# Designing a nanobody against a Sphingomonas DUF1465 family protein

The target is a DUF1465 family protein from Sphingomonas: MHRHLIESVYSEAMVLADEMRHYCEHQSPIDAAHLDPMTGVLLSCESLRLTTRLMHLLAWLLGHRAWAAGEVDSGPGRLPALPETSDSVRLRLPDAARALIAIGEALYRRAGALDVAMIAGPRPASPARALQQRLAVDLRG

The starting nanobody, numbered sequentially along its chain: QVQLVESGGGLVQAGGSLRLSCAASGSIANAYRVGWYRQAPGKQRELVAAIILGDYTYYADSVKGRFTLSRDNAKNTVYLQMNSLKPEDTAVYYCNVRDKGEYWGQGTQVTVSS

Computed backbone of the complex, before any changes:
């Protein structure tokens, strides 16, 4: 049931992207005002890293959705490997930022596991093509 | 489509405690985010605490260690336990739920006197 898993991760990624935008617009300035300047820079860098992770994740997910809809003949390429934020950096960040980073990394790990599973398993045709193949088999039988 | 009703607000002396409740008219078990925001007079609405994707709870730095967010999915209810209240916590507190839509309660007033 890879399609259901893709849609689930996509929905969560879209929610996370919106929560990240909301954080950056409304809470990040409040958190940053209570940080020393070096930690404030670190927060900005880690926010950019999370944004980049989400961009890769969403591009990969949209590729699978386009394939499932029959809009393209093949799925996306491999999901890129991206380093996770170290514990020493993470523990210096405000709780809200740590939570968003953790969610983004967890979603990326789920997408990565799905990426591996799709390569290791039988290569599925698009949903439309798979239905056509089932009908052809039934008619022969 | 989800209606949210807050209760538990009121007047309390500094150092006191209040427990806010938010009853939802529908299931919140699969909500993308459940939590509480607050708005003091003349200020923007700000995040107090939230549970995101059912797994991740976070708090604004100003309330961390004093407030505890919890939920009871069987009762479709979200709770905010507020301890060691300060005059700075005076605000209207709003319950917030997101799934595909975003829903807000009408708010409950919390006033902390010094």
């Amino acid at each position: 049931m890879h399609r259901h898993l893709i849609e689930s991760v996509y929905s969560e990624a879209m929610v996370l992207a919106d929560e990240m935008r909301h954080y950056c617009e409304h809470q990040s300035p409040i958190d940053a005002a209570h940080l020393d300047p070096m930690t404030g820079v670190l927060l900005s860098c880690e926010s950019l890293r999370l944004t980049t992770r989400l961009m890769h994740l969403l591009a990969w997910l949209l590729g699978h959705r386009a394939w499932a809809a029959g809009e393209v003949d093949s799925g996306p390429g491999r999901l890129p490997a991206l380093p996770e934020t170290s514990d020493s950096v993470r523990l210096r960040l405000p709780d809200a930022a740590r939570a968003l980073i953790a969610i983004g990394e967890a979603l990326y790990r789920r997408a990565g596991a799905l990426d591996v599973a799709m390569i290791a398993g039988p290569r599925p045709a698009s949903p439309a093509r798979a239905l056509q193949q089932r009908l052809a088999v039934d008619l022969r039988g | 489509q989800v209606q949210l009703v807050e209760s538990g607000g009121g007047l309390v002396q500094a150092g006191g405690s209040l427990r806010l409740s938010c009853a939802a008219s529908g299931s919140i078990a699969n909500a993308y985010r459940v939590g509480w925001y607050r708005q003091a007079p003349g200020k923007q609405r700000e995040l107090v605490a939230a549970i995101i994707l059912g797994d991740y709870t976070y708090y604004a730095d100003s309330v961390k260690g004093r407030f505890t967010l919890s939920r009871d999915n069987a009762k479709n209810t979200v709770y905010l336990q507020m301890n060691s209240l300060k005059p700075e916590d005076t605000a209207v507190y709003y319950c917030n739920v997101r799934d595909k839509g975003e829903y807000w309660g009408q708010g409950t007033q919390v006033t902390v006197s010094s």

Every structure and binding outcome here is a prediction from a modeled interface, not a measurement.

## Trial 1: L53W

What does tryptophan do at position 53 in the binder's CDR2? It is expected to hurt badly. The leucine rests against target E12 and I103, while the variant has no reliable pose. The bulky indole may not fit there. The starting design remains the parent, the best design so far.

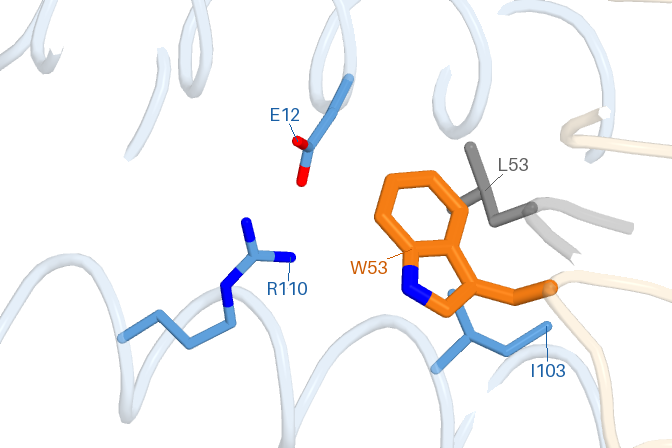
L53W near target E12, I103 and R110, with the old side chain gray, the new one orange and target residues blue. Here and below, any dashes link polar atoms that lie close in one sampled model; the discussion ignores those that don't recur across predictions.

## Trial 2: Y56H and Y58V

What happens when two CDR2 tyrosines shrink? Predicted affinity is much higher. Binder H56 keeps the tyrosine's contact with target I103 but drops A102, and V58 still lies against target D95 and A96. Elsewhere, binder I52 reaches target L100, and framework L47 meets target Q27, adding a backbone hydrogen bond.

Smaller side chains may let the nanobody settle closer to the helices, though neither replacement can be credited alone. Both carry forward into the new parent.

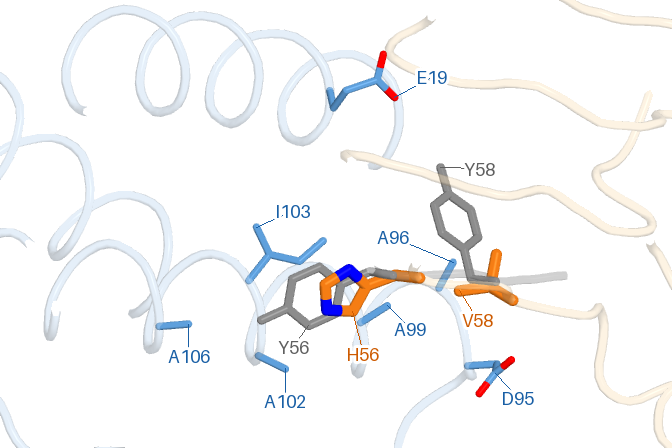
Y56H and Y58V, with target residues including D95, A96, A102 and I103.

## Trial 3: L53I and V58Y

How does isoleucine at 53 fare with tyrosine back at 58? Predicted affinity falls sharply. In the parent, L53 touches target V15, L16 and I103, and V58 covers D95 and A96. The variant cannot be placed with confidence. Isoleucine's earlier branch point or the restored ring could be responsible, and neither is kept.

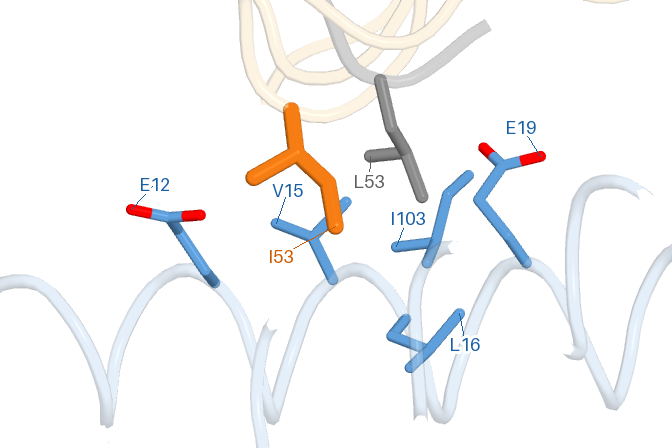
L53I beside target E12, V15, L16, E19 and I103.

## Trial 4: R33Q and T57V

What comes of glutamine in CDR1 and valine in CDR2? The pair is expected to hurt substantially. Binder R33 forms a salt bridge with target E19, which neutral glutamine only grazes. Position 57 merely brushes target D95 either way. The lost charge pair is the likelier cause, though it is not isolated. The parent stays.

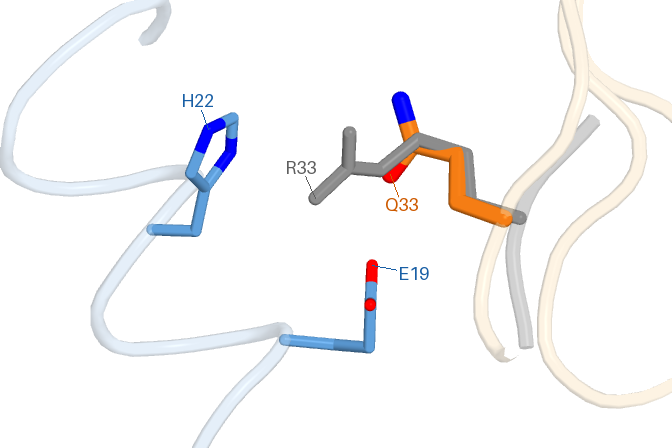
R33Q with target E19 and H22.

## Trial 5: Y32F and Y59S

What if CDR1's Y32 loses its hydroxyl and CDR2's Y59 its ring? Predicted affinity is far lower, and the pair is dropped. Binder Y32 leans on target V15, and Y59 makes a backbone hydrogen bond to target D95. Both contacts look possible with the new residues, so they do not explain why the variant lacks a dependable pose.

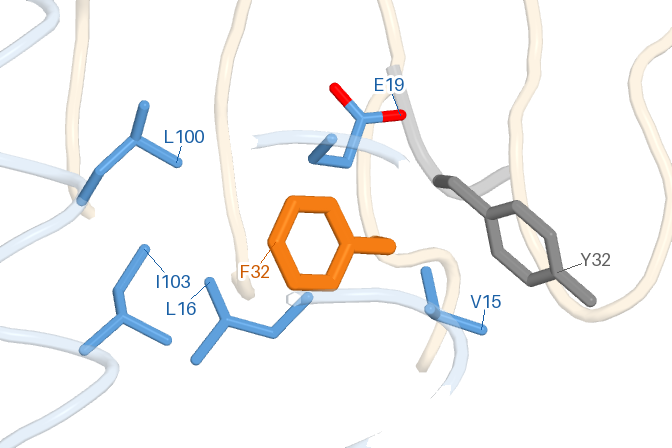
Y32F among target V15, L16, E19, L100 and I103.

## Trial 6: R33W

How does tryptophan do in place of this CDR1 arginine? It is expected to hurt greatly, so R33 stays. No convincing pose emerges. A rigid, neutral ring cannot reproduce the salt bridge to target E19, which supports the idea that this site wants a positive charge.

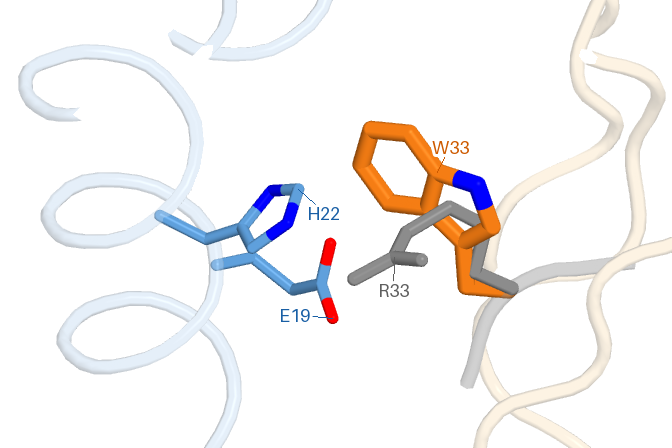
R33W overlaid on the parent's pose, near target E19 and H22.

## Trial 7: Y59V and E102Y

What follows from valine in CDR2 and tyrosine in CDR3? Predicted affinity drops steeply, leaving the parent unchanged. Binder Y59 bonds to target D95 through the backbone, binder E102 has no steady partner, and the variant's placement is uncertain. The tyrosine at 59 might support the loop's shape, but the contacts offer no clear cause.

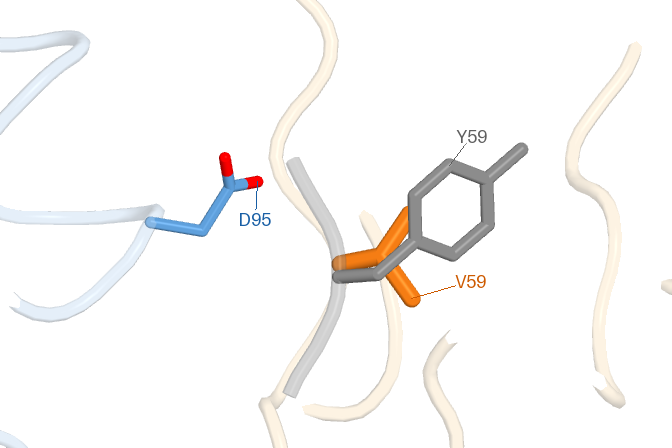
Y59V next to target D95.

## Trial 8: Y32Q

What does glutamine do at position 32 in CDR1? It is expected to help greatly. The tyrosine simply rests on target V15. Glutamine keeps that contact, adds packing against E19, and hydrogen bonds to both D18 and E19. Next door, binder R33 gains a hydrogen bond to target H22.

A flexible amide seems well suited to this helix face, where it can donate hydrogen bonds to acidic residues. Y32Q joins Y56H and Y58V in the new parent.

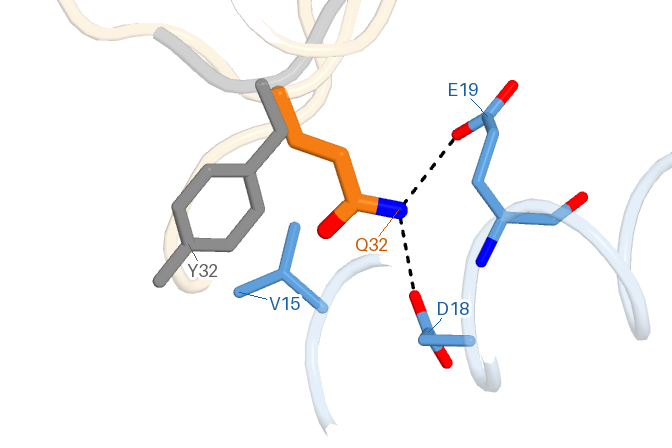
Y32Q with target V15, D18 and E19.

## Trial 9: I52V and L53Y

What if CDR2 gets smaller at 52 and larger at 53? Predicted affinity is much lower, and neither replacement is kept. Binder I52 contacts target L100, while L53 now nestles among V15, L16, E19 and I103. The variant has no reliable pose. Valine may fall short, tyrosine may crowd its neighbors, or both.

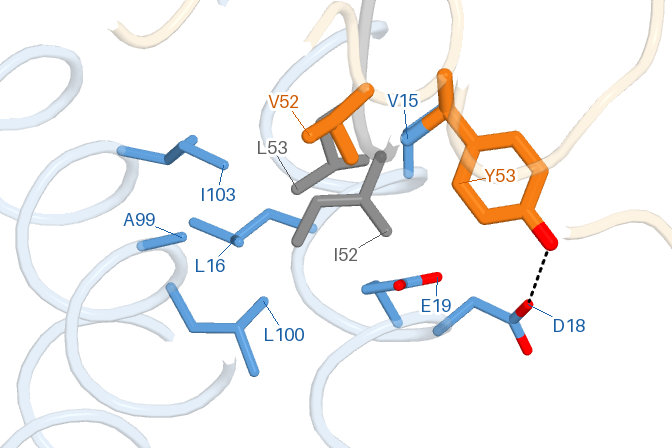
I52V and L53Y, with target residues including V15, L16, L100 and I103.

## Trial 10: Q32H and L53Y

How do rings fare at 32 in CDR1 and 53 in CDR2? Together they are expected to hurt severely, so the parent stands. The model cannot settle on a pose. Histidine may miss glutamine's hydrogen bonds to target D18 and E19, and tyrosine may overfill leucine's place by V15 and L16. Their effects cannot be separated.

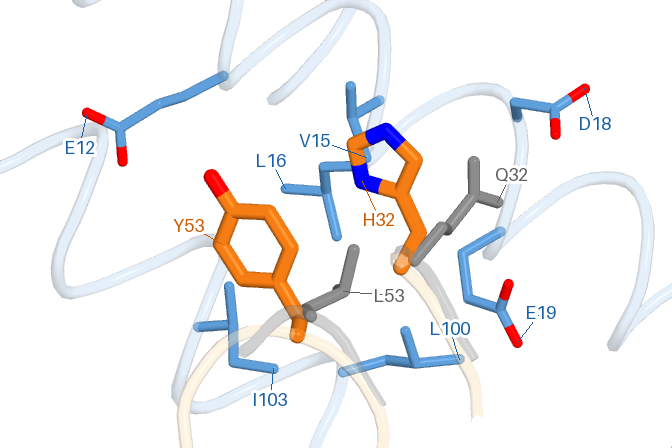
Q32H and L53Y overlaid on the parent's pose, with target residues including V15, L16, D18 and E19.

## Trial 11: I52K

What does lysine do at CDR2 position 52? Predicted affinity is far lower, and isoleucine stays. Binder I52 sits against hydrophobic target L100, whereas the variant has no trustworthy placement. Although target E19 is nearby, lysine probably makes a poor substitute for that nonpolar packing.

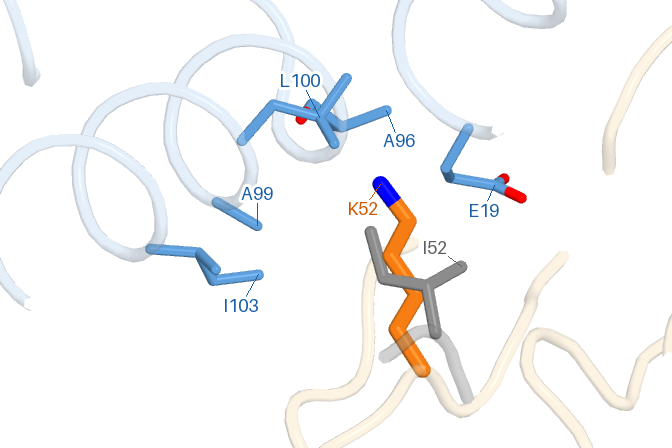
I52K overlaid on the parent's pose, near target E19, A96, A99, L100 and I103.

## Trial 12: Q32Y and R33H

What happens with tyrosine back at 32 and histidine beside it in CDR1? The combination is expected to hurt considerably. Binder Y32 keeps the packing on target V15 and E19 and the hydrogen bond to D18, but loses the one to E19. Binder H33 hydrogen bonds to target E19, giving up arginine's salt bridge and its hold on H22.

Binder R98 in CDR3 picks up a salt bridge to E19 and a hydrogen bond to H22, while I52 gains contact with E19 and L53 loses it. This reshuffling apparently cannot compensate, and the parent is retained.

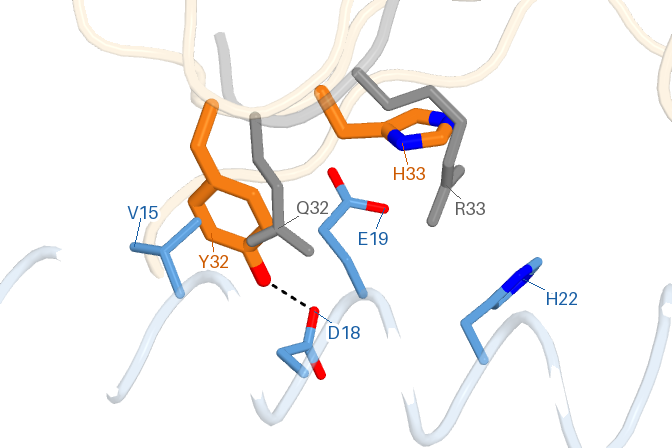
Q32Y and R33H facing target V15, D18, E19 and H22.

## Trial 13: H56V

How does valine compare with histidine at CDR2 position 56? Predicted affinity is about the same. Both lie against target I103, suggesting that this contact needs neither a ring nor a polar group. With no clear gain, the parent keeps H56.

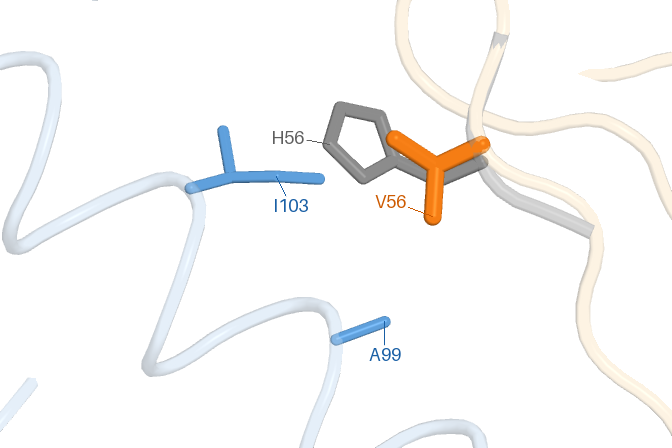
H56V beside target A99 and I103.

## Trial 14: V58T and Y59R

What do two more polar residues do in CDR2? Predicted affinity is lower. Binder T58 still touches target D95 and A96, R59 preserves the backbone hydrogen bond to D95, and framework K64 gains packing against D95. These contacts do not explain the decline. Threonine's hydroxyl may suit the spot less than valine's methyl, or the tyrosine ring may be missed. Neither replacement is kept.

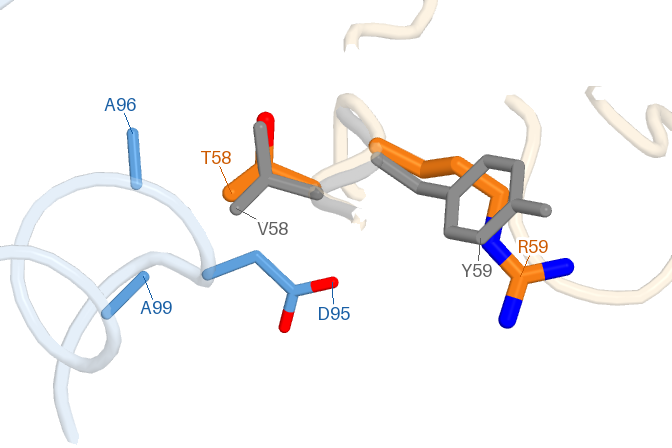
V58T and Y59R near target D95, A96 and A99.

## Trial 15: L53K

What comes of lysine at CDR2 position 53? It is expected to hurt badly, so leucine remains. The variant finds no convincing pose. Despite nearby acidic residues, leucine's partners are mostly hydrophobic: target V15, L16 and I103. Along with the other replacements here, this suggests that both shape and nonpolar character matter.

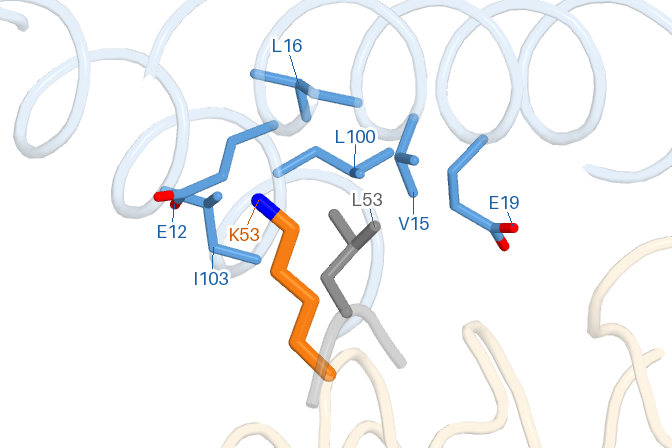
L53K overlaid on the parent's pose, among target E12, V15, L16, E19, L100 and I103.

## Trial 16: I52A

How does alanine fare at CDR2 position 52? Predicted affinity falls a long way, and the parent is unchanged. The variant's pose is uncertain, but a lone methyl probably cannot reach target L100 as isoleucine does. Being nonpolar seems insufficient without the size to fill the space.

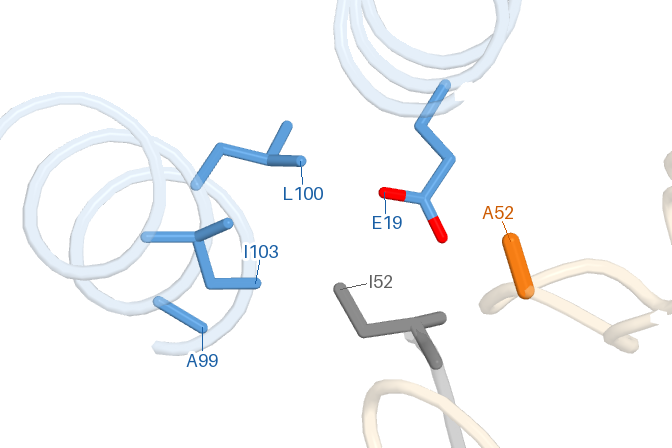
I52A with target E19, A99, L100 and I103.

## Trial 17: R33G and V58H

What happens with glycine in CDR1 and histidine in CDR2? The pair is expected to hurt heavily and is not kept. No reliable pose results. Glycine removes the side chain that engages target E19 and H22, while histidine puts a polar ring where valine meets D95 and A96. Either could contribute.

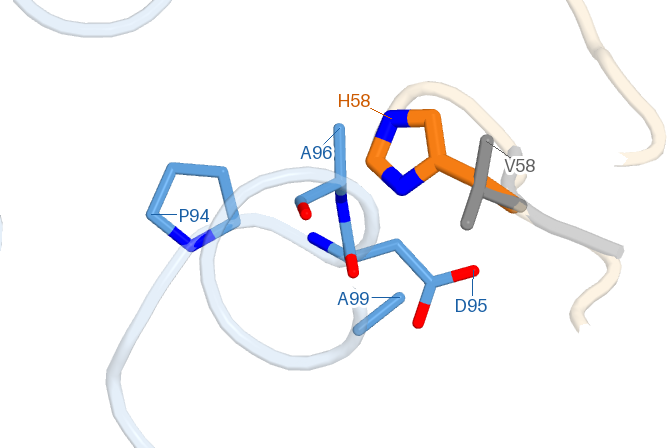
V58H overlaid on the parent's pose, near target P94, D95, A96 and A99.

## The resulting design

The best design is the one from trial 8, carrying Y32Q, Y56H and Y58V. Its predicted affinity is much higher than the starting design's, and its interface is modeled with confidence.

Its sequence is: QVQLVESGGGLVQAGGSLRLSCAASGSIANAQRVGWYRQAPGKQRELVAAIILGDHTVYADSVKGRFTLSRDNAKNTVYLQMNSLKPEDTAVYYCNVRDKGEYWGQGTQVTVSS

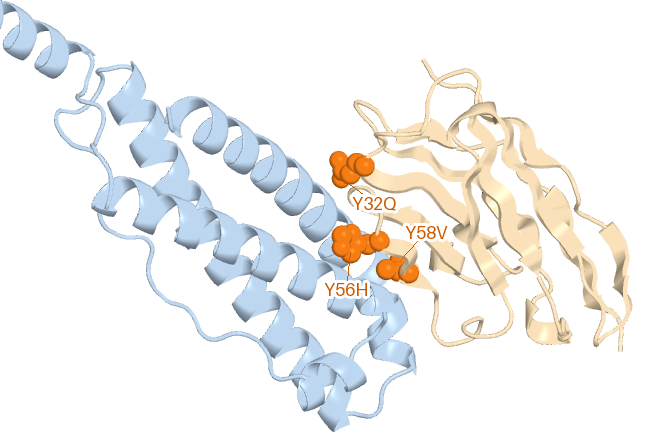
The whole final complex, with the target pale blue, the binder pale orange and the side chains that differ from the start as orange spheres.

## What this target wants from a binder

At the target's polar helix face, the predictions favor hydrogen bond donors and positive charge. Binder Q32 bonds to D18 and E19, R33 engages E19 and H22, and the binder's R98 forms a salt bridge with D18. Every variant lacking R33 has much lower predicted affinity, though only R33W tests that position alone.

At the hydrophobic patch, they favor medium-sized aliphatic side chains: binder I52 against target L100, and L53 against V15, L16 and I103. Avoid lysine at either position, alanine at 52 and large rings at 53.

Nearby, the models prefer smaller residues to the original tyrosine pair at 56 and 58, with histidine or valine against target I103 and valine against D95 and A96. Binder Y59, whose backbone bonds to target D95, looks worth keeping, although it is never replaced alone. Framework contacts from Y37 to target H22, E46 to I30, L47 to Q27 and K64 to D95 complete the modeled interface and remain untested.